The target was an aminoglycoside phosphotransferase from Bacillales.

Target sequence: MTQPEQEEQLTGGNVSDVSRIGDTVRREQKPDSERIHRLLHHLEKRGFTGSSRFLGIDAQNREIVSYIEGEAGNYPLQPYMRSDIVLEETARLLRAYHEAAADFPIPNEWQPLDGTPEPLELICHNDFAVYNVIFQNERPVGIIDFDVAAPGPRIWDIAYTMYTFVPLSRHQMTAEGETRFYDAVEDQEQIRRRVKLFLSAYGEPELQGDLYGTVLLRVEALIKTIHRKAAEGDIAFQRMVDEGHVTHYEQEIDFLKREGADWFR

Starting binder sequence: SISSLIRAIARGEGLEEALDAIERRLEPGAESSSAIARALRAVRNQKASENRDEEHRQALSHSLMHFFRNAERGYVVLPEPR

Structure prediction before any mutation:
């Protein structure tokens, strides 16, 4: 009989109770974990290969999910992660997720997050962003972190994916770790081109007219959640305010109002 | 701790000791070590630019927040001490 594989704590023990055993990850369950497990199972049944699979509950009542091999799009990003090819393939991955999720019945108890517009078409990932995408051989193959998944329209996910991947943000970190701010002379035409490229690869080029307003609403929604949770006394969200994250997103909104409308015409 | 590093980056205090402690845990060439090495380079580049304004500091802090949240959620593996 083989020896059990050694359990390895992934975060150094001080931040979370996540560990890896072989090709699987163990994680402490949350009150809403069960609905995420049902979604992951549904995605697997529909043939979506981009998400972790839910594999069960261990003897310590932790959830077991499959590990997606590869590297995450952690900042500072590598140059290939900003390429047109990665942009197009990420759009196709998001479309594949939405197609697999489209017929998942939305449970009554699963409410949309702050600021989410109608219609509630499917369970949006709500964080389908470069730092949650897994790459193999310089190609996007997976998406992690369904913790904030909630009902919403497809365009809600599209807006946030583009915000991090085009990107539509006021600044970006270079591969060398320097902060580079938007420059209309250098960036404006590239952003217009990449917006169209993403929508074409996703298969809905006509959404371009609705995207600018949706991107603004999407960044505003981040602020709404932070304010609500901080006002409710959540220490982590109060700390986010103290560390300047609301100010950061306010600056992003101001930037998008000044520069962003033209990118979507 | 990772939380202590995030707070040090945001405040610019005790950062050198925290960076050195993490750097001693890195193994050259490992995929996870490469991502951590890139993040450490970003922090050192900000520090080398002593007169960086508040906008640069906020931008770095926000980008690294996402990196460390992935570590907290188990999607980034910290290297073990050598």
């Amino acid at each position: 009989m083989t020896q059990p594989e050694q359990e390895e704590q992934l975060t150094g023990g001080n931040v979370s109770d996540v560990s890896r055993i072989g090709d699987t990850v163990r994680r402490e369950q949350k009150p809403d974990s069960e609905r995420i497990h049902r979604l992951l199972h549904h995605l697997e049944k529909r043939g979506f290969t981009g998400s972790s699979r839910f594999l069960g509950i261990d003897a310590q009542n932790r959830e077991i999910v499959s590990y997606i091999e590869g590297e995450a799009g952690n900042y500072p990003l590598q140059p290939y992660m900003r390429s047109d090819i990665v942009l197009e393939e990420t759009a196709r991955l998001l479309r594949a997720y939405h197609e697999a999720a489209a017929d998942f019945p939305i449970p009554n108890e699963w409410q949309p997050l702050d600021g989410t517009p109608e219609p509630l078409e499917l369970i949006c990932h709500n964080d389908f962003a470069v730092y949650n995408v897994i790459f193999q051989n310089e190609r996007p193959v997976g998406i992690i972190d369904f913790d904030v998944a909630a009902p919403g329209p497809r365009i809600w996910d599209i807006a946030y994916t583009m915000y991090t991947f085009v990107p539509l943000s006021r600044h970006q970190m270079t591969a060398e770790g320097e902060t580079r701010f938007y420059d209309a002379v250098e960036d404006q035409e590239q952003i217009r081109r990449r917006v169209k490229l993403f929508l074409s690869a996703y298969g809905e080029p006509e959404l371009q007219g609705d995207l600018y307003g949706t991107v603004l609403l999407r960044v505003e929604a981040l602020i709404k959640t932070i304010h609500r949770k901080a006002a409710e006394g959540d220490i982590a969200f109060q700390r986010m305010v103290d560390e300047g994250h609301v100010t950061h997103y306010e600056q992003e909104i101001d930037f998008l109002k000044r520069e962003g409308a033209d990118w979507f015409r | 701790s990772i939380s202590s590093l995030i707070r040090a980056i945001a405040r610019g205090e005790g950062l050198e000791e925290a960076l050195d402690a993490i750097e001693r845990r890195l193994e050259p060439g490992a995929e996870s070590s490469s991502a951590i090495a890139r993040a450490l380079r970003a922090v050192r580049n900000q520090k080398a630019s002593e007169n960086r304004d508040e906008e640069h500091r906020q931008a770095l802090s926000h980008s690294l927040m996402h990196f460390f949240r992935n570590a907290e959620r188990g999607y980034v593996v910290l290297p073990e001490p050598r």

All structures and binding outcomes described here are computed predictions, not measurements.

## Design 1

Scoring Leu60 to Ile, His66 to Asn and Glu72 to Asn suggested poorer binding than the starting design, which served as the baseline. All lay in binder helix 4. His66 had rested against the target's Tyr75 and Tyr131, and Glu72 against its Val15 and Ser16, while Leu60 only grazed its Met173. The variant could not be placed reliably, but losing a ring beside the tyrosines plausibly contributed.

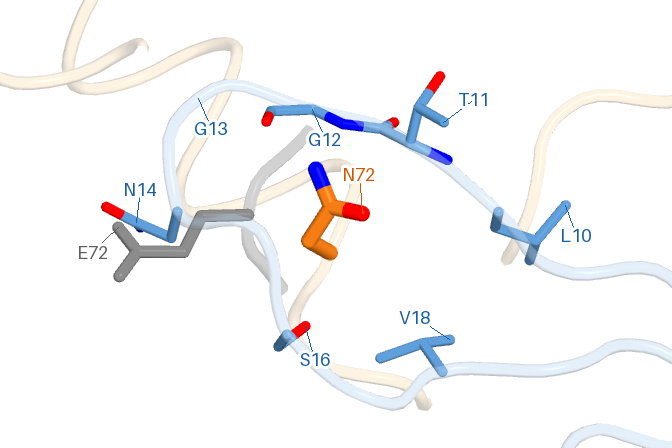
Glu72 to Asn near target Leu10 to Asn14, Ser16 and Val18, with the old side chain gray, the new one orange and target residues blue. Only one of the repeated predictions is pictured each time, with dashes for its possible hydrogen bonds; a bond that most other predictions lack is treated as absent in the text.

## Design 2

With Arg38 to Leu, Val76 to Met and Glu80 to Ala, predicted affinity fell sharply. Arg38, in helix 3, had hydrogen-bonded to the backbone of target Pro76 and lain against Gln78, whereas the mutated loop residues had little or no contact. Leucine cannot donate that bond, a possible explanation, although no dependable pose emerged.

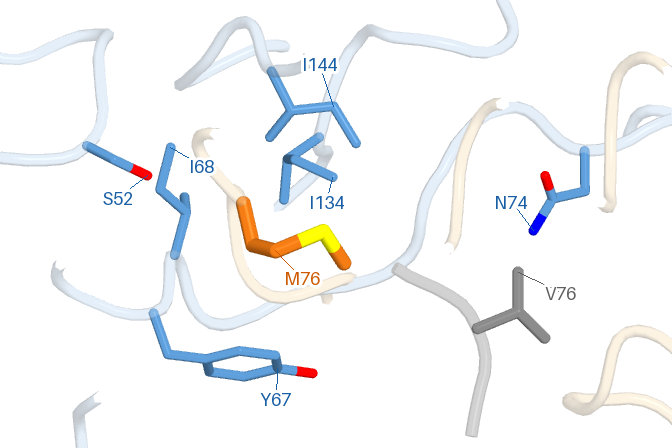
Val76 to Met, laid onto the earlier pose, near target Tyr67, Ile68, Asn74 and Ile144.

## Design 3

Arg38 to Ile, Gly74 to Leu and Tyr75 to Gln yielded a looser predicted binder. Besides removing the arginine's hydrogen bond, these mutations stiffened a flexible loop position and took away the ring that had lain against target Ile144 and Asp145. The binding mode was uncertain, and the effects could not be separated.

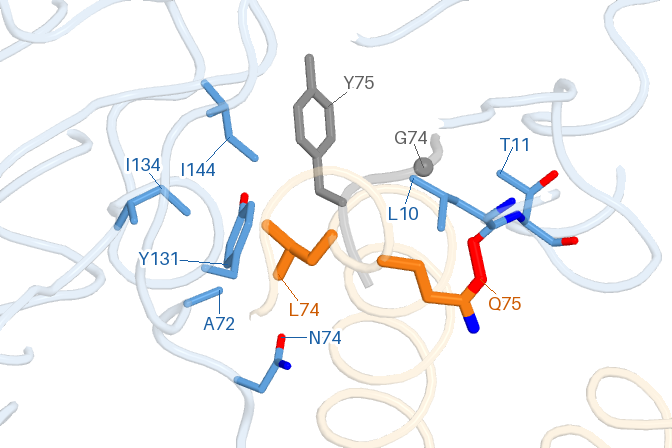
Tyr75 to Gln and Gly74 to Leu near target Leu10, Asn74, Ile134 and Ile144.

## Design 4

Evaluating Asn70 to Ser suggested poorer binding. From helix 4, the asparagine had hydrogen-bonded to target Asn74 and the backbone of target Tyr131. No reliable pose was found for the variant, but serine was probably too short to bridge these partners as the amide had.

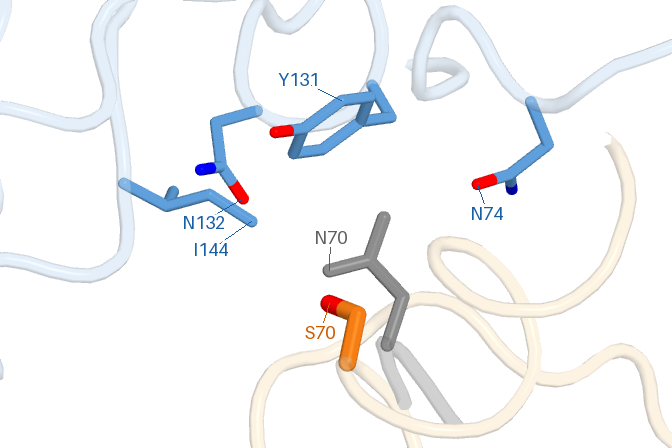
Asn70 to Ser near target Asn74, Tyr131, Asn132 and Ile144.

## Design 5

When Arg7 to Glu, Arg41 to Asn and Glu72 to Asp were introduced, predicted affinity fell. Reversing the charge at position 7, in helix 1, might have relieved repulsion from target Arg239. However, Arg41 had brushed the target's acidic Glu176, and aspartate had less reach than Glu72 toward its Val15 and Ser16. Without a trustworthy pose, the cause remained open.

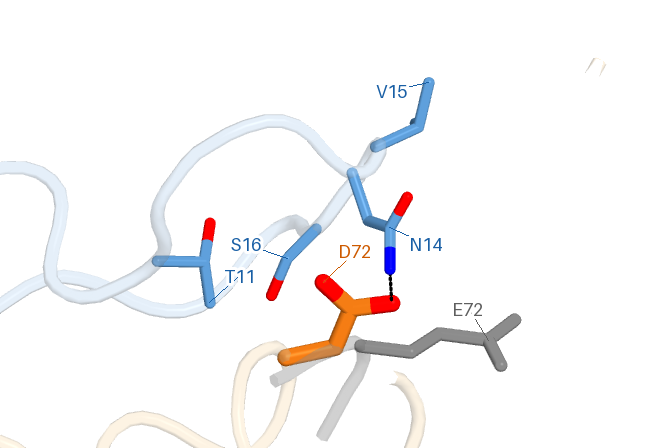
Glu72 to Asp near target Thr11, Asn14, Val15 and Ser16.

## Design 6

Ile2 to Leu, Glu55 to Met and Gln58 to His gave weaker predicted binding. Ile2 had touched target Val15, and Gln58 was peripheral. Glu55, in helix 4, had formed a salt bridge with target Arg170 while lying against Phe181. Methionine could not supply that charge, a likely cost, though the variant's placement was unresolved.

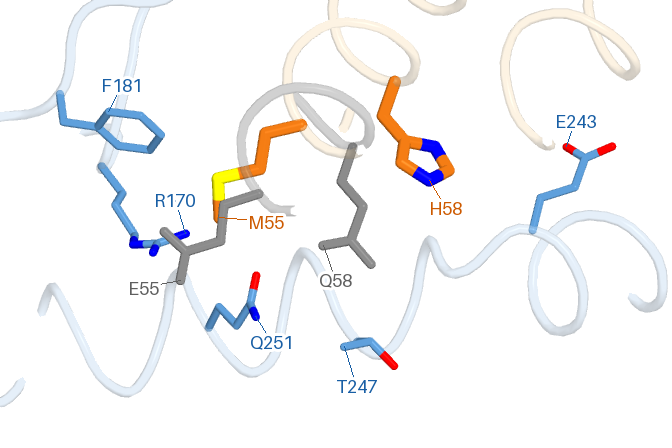
Glu55 to Met and Gln58 to His near target Arg170, Phe181, Thr247 and Gln251.

## Design 7

Scoring Arg11 to Tyr suggested much better binding. This helix 1 arginine had made no steady contact, and the tyrosine only skimmed target Glu243, so direct contact hardly explained the gain. Elsewhere, binder Arg41, Asn45 and Leu60 engaged target Glu176, Gly177 and Met173, respectively, while binder Phe67 left target Asn74. The mutation may have helped the whole binder settle, and this design became the baseline.

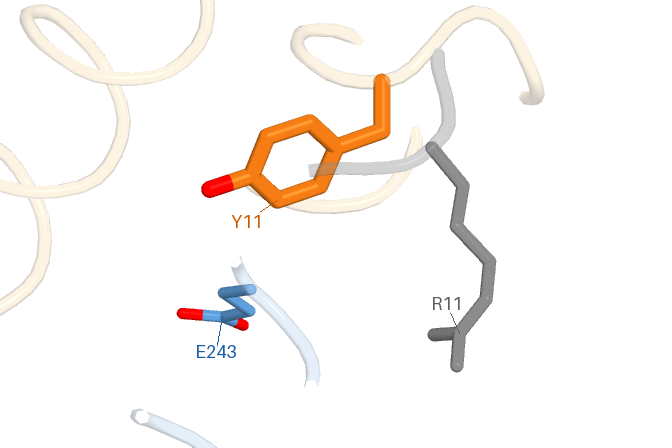
Arg11 to Tyr near target Glu243.

## Design 8

Through Arg38 to Gln, Arg52 to Met and Ala59 to Val, predicted affinity dropped steeply. Gln38 kept none of the arginine's contacts with target Pro76, Gln78 and Ala175, and Met52 gave up a loop salt bridge to target Glu178. Val59 touched target His171 and Thr179 as alanine had, but the pose shifted. The lost arginines seemed the likeliest cause.

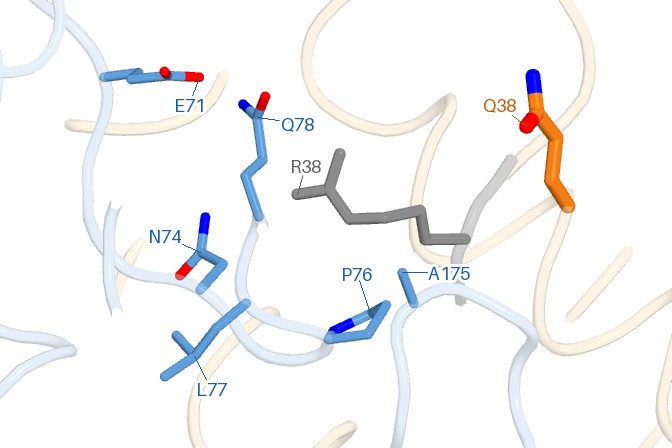
Arg38 to Gln near target Pro76, Gln78 and Ala175.

## Design 9

His56 to Arg yielded a far looser predicted binder. In helix 4, the histidine had packed against target Thr179 and Phe181. Arginine instead hydrogen-bonded to the Thr179 backbone, and binder Asn45 lost its bond to target Gly177. In this setting, the new bond apparently did not repay the lost packing.

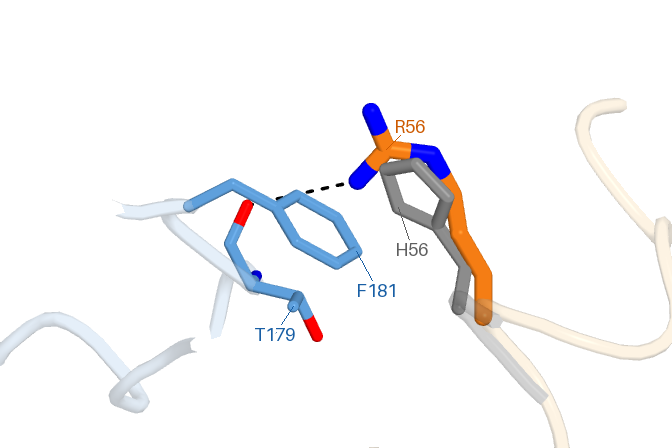
His56 to Arg near target Thr179 and Phe181.

## Design 10

Scoring His56 to Arg, Gln58 to Leu and Arg73 to Lys together suggested much better binding. This time Arg56 packed against target Thr179 and Phe181, while Leu58 remained peripheral. Lys73, in helix 4, kept the arginine's hydrogen bond to target Asn132 and salt bridge to Asp145, and also touched Ile144. The pose shifted, bringing binder Ser3 and Ile6 against target Glu243 and drawing binder Arg38 away from target Pro76.

Since Arg56 alone had been unfavorable, the predicted gain evidently depended on Leu58, Lys73 or both, perhaps through the altered pose. All were carried into the new baseline.

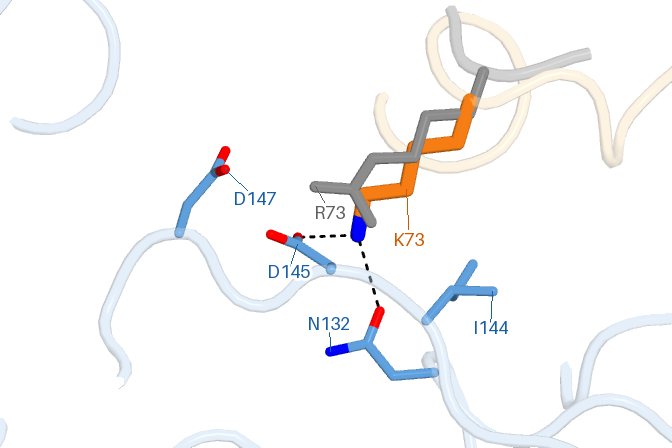
Arg73 to Lys near target Asn132, Ile144, Asp145 and Asp147.

## Design 11

With Glu31 to Thr, Gly74 to Val and Tyr75 to Phe, predicted affinity fell sharply. Glu31 had been marginal, but the binder's loop was now closely engaged. Gly74 made a backbone hydrogen bond to target Tyr67, and Tyr75 nestled among target Tyr67, Ile68, Ala72, Ile134 and Ile144, hydrogen-bonding to the Ile68 backbone. No convincing pose resulted. Phenylalanine's missing hydroxyl or valine's branching could have disrupted this fit.

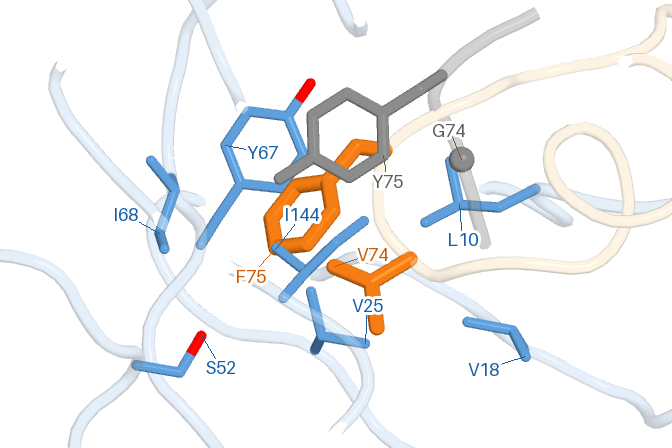
Tyr75 to Phe and Gly74 to Val near target Val18, Tyr67, Ile68 and Ile144.

## Design 12

Arg7 to His, Arg69 to Leu and Glu72 to Thr produced much weaker predicted binding. Arg7 had hydrogen-bonded to the backbone of target Asp242, and Arg69, in helix 4, to that of Ala236. Neither replacement held a steady contact, possibly for lack of reach. Thr72 lay against target Val15 and Asp17 instead of Thr11, and the shifted binder lost the contacts made by its Ser3 and Ile6.

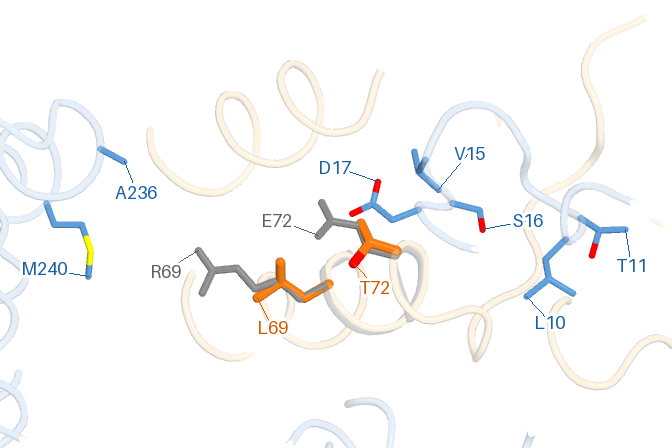
Glu72 to Thr and Arg69 to Leu near target Thr11, Val15, Asp17, Ala236 and Met240.

## Design 13

Evaluating Asn45 to Val suggested poorer binding. In helix 3, the asparagine no longer had a steady partner, whereas valine packed against target Gly177 and Glu178. Binder Arg38 regained target Pro76, but binder Ala35 and Ile36 lost it. These exchanges did not clearly explain the decline.

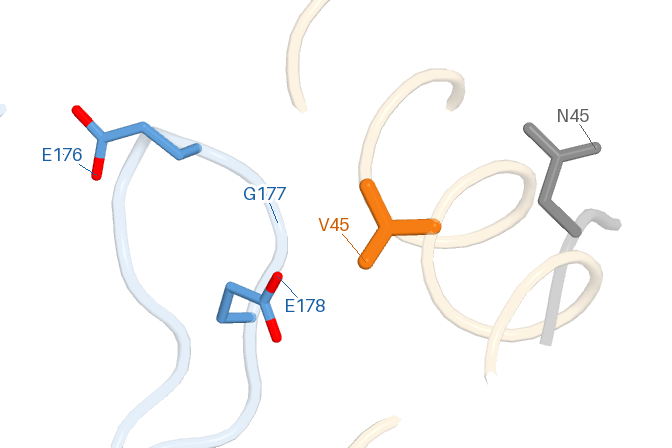
Asn45 to Val near target Glu176, Gly177 and Glu178, with the old binder laid onto the new pose.

## Design 14

When Ser32 to Arg, Ser34 to Pro and Asn45 to Val were combined, predicted affinity rose. Val45 packed as in design 13, with similar rearrangements around target Pro76. Neither Arg32, in helix 2, nor Pro34 held a steady contact, and Ser32's hydrogen bond to target Asn74 disappeared. Because valine alone had been unfavorable, one or both companions presumably acted indirectly, with proline perhaps steadying the start of helix 3. This design became the baseline.

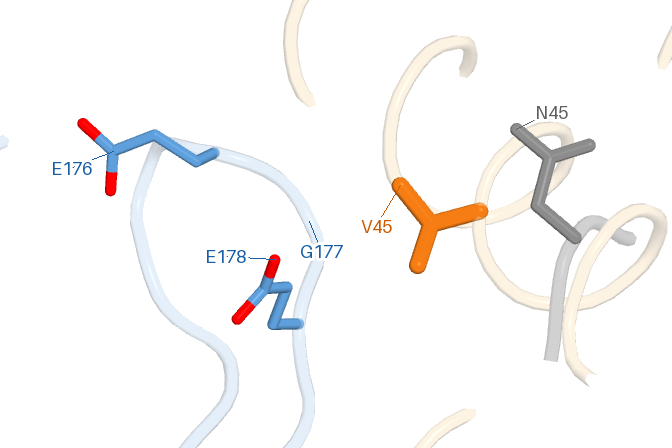
Asn45 to Val near target Glu176 to Glu178, with the old binder laid onto the new pose.

## Design 15

Ala35 to Phe yielded a far looser predicted binder. The helix 3 alanine had sat against target Asn74, and phenylalanine reached Glu71 as well. Meanwhile, binder Arg38 lost target Ala175, and binder Tyr75 lost its backbone hydrogen bond to target Asn74. The large ring probably crowded this polar site.

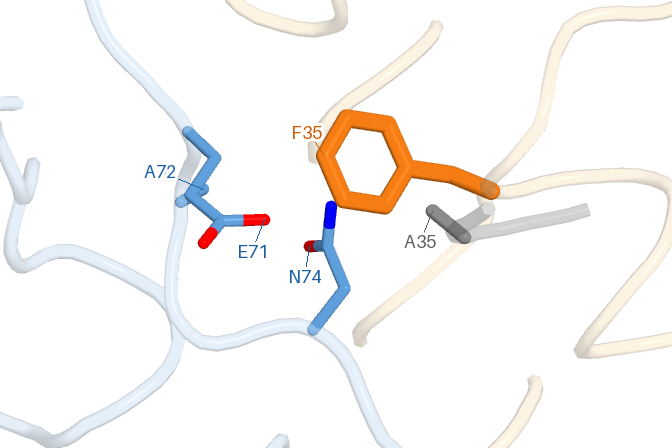
Ala35 to Phe near target Glu71, Ala72 and Asn74.

## Design 16

Scoring Ala42 to Tyr, Glu55 to Thr and Leu78 to Tyr suggested much poorer binding. Ala42, in helix 3, had fitted against target Met173 and Gly177, perhaps leaving no room for a ring. Threonine could not preserve Glu55's salt bridge to target Arg170, while Leu78, in the loop, had made only glancing contact. The model settled on no reliable pose, so these explanations remained tentative.

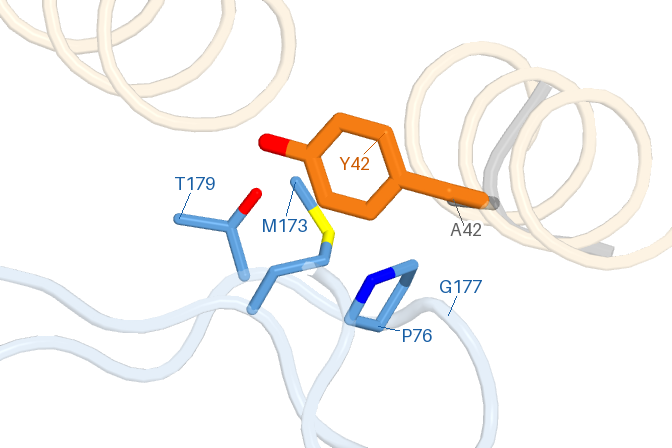
Ala42 to Tyr, laid onto the earlier pose, near target Pro76, Met173, Gly177 and Thr179.

## Design 17

Through Tyr11 to Ser, Val45 to Leu and Pro79 to Glu, predicted affinity dropped steeply. Tyr11 had by now come to rest on target Gly244, a contact serine did not keep. Leu45 retained valine's partners, and Glu79 lost a faint touch on target Gly12. Binder Arg38, Arg41 and Ala42 also shed contacts. Removing the tyrosine was a plausible cause, consistent with design 7, but was not isolated.

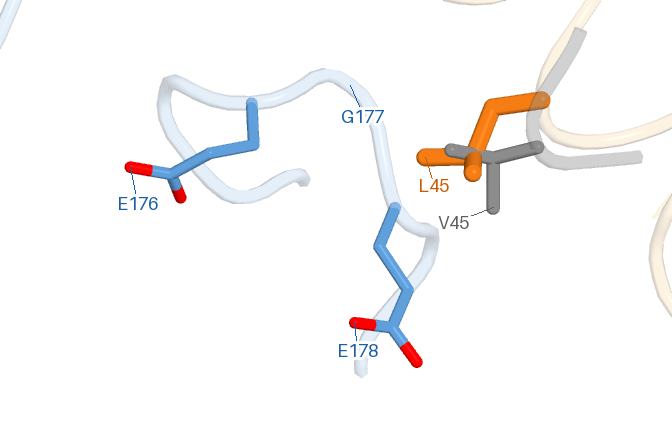
Val45 to Leu near target Glu176, Gly177 and Glu178.

## Overall design and target preferences

Design 14 was the best overall, with a confidently modeled interface and far better predicted binding than the start. It carried Arg11 to Tyr, Ser32 to Arg, Ser34 to Pro, Asn45 to Val, His56 to Arg, Gln58 to Leu and Arg73 to Lys.

Final binder sequence: SISSLIRAIAYGEGLEEALDAIERRLEPGAERSPAIARALRAVRVQKASENRDEERRLALSHSLMHFFRNAEKGYVVLPEPR

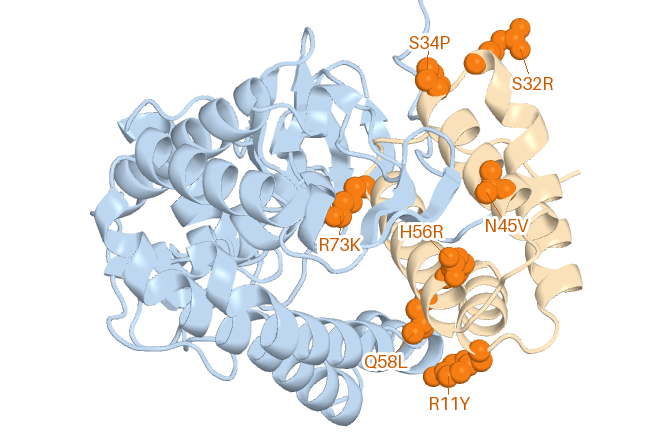
The final complex, with the target pale blue, the binder pale orange and side chains differing from the start as orange spheres.

The predictions favored a binder whose helix 4 supplied complementary polar groups: an acid at position 55 for target Arg170, an amide at 70 for target Asn74 and Tyr131, and a positive charge at 73 for target Asp145. Binder His62 and His66 set their rings against the target's aromatic residues. In helix 3, the models favored arginine at 38 for the backbone of target Pro76 and small side chains at 35 and 42. Binder Gly74 and Tyr75 fitted the loop against target Tyr67, Ile68 and Ile144, while tyrosine at 11 suited the region around target Gly244.

The predictions disfavored bulk at the close-fitting alanines, shortening Asn70, and designs that gave up Arg38, Glu55 or either tyrosine, although much of this evidence came from combined mutations. Arg56 and Val45 were favored only alongside their companion mutations, and neither was predicted to help when introduced alone.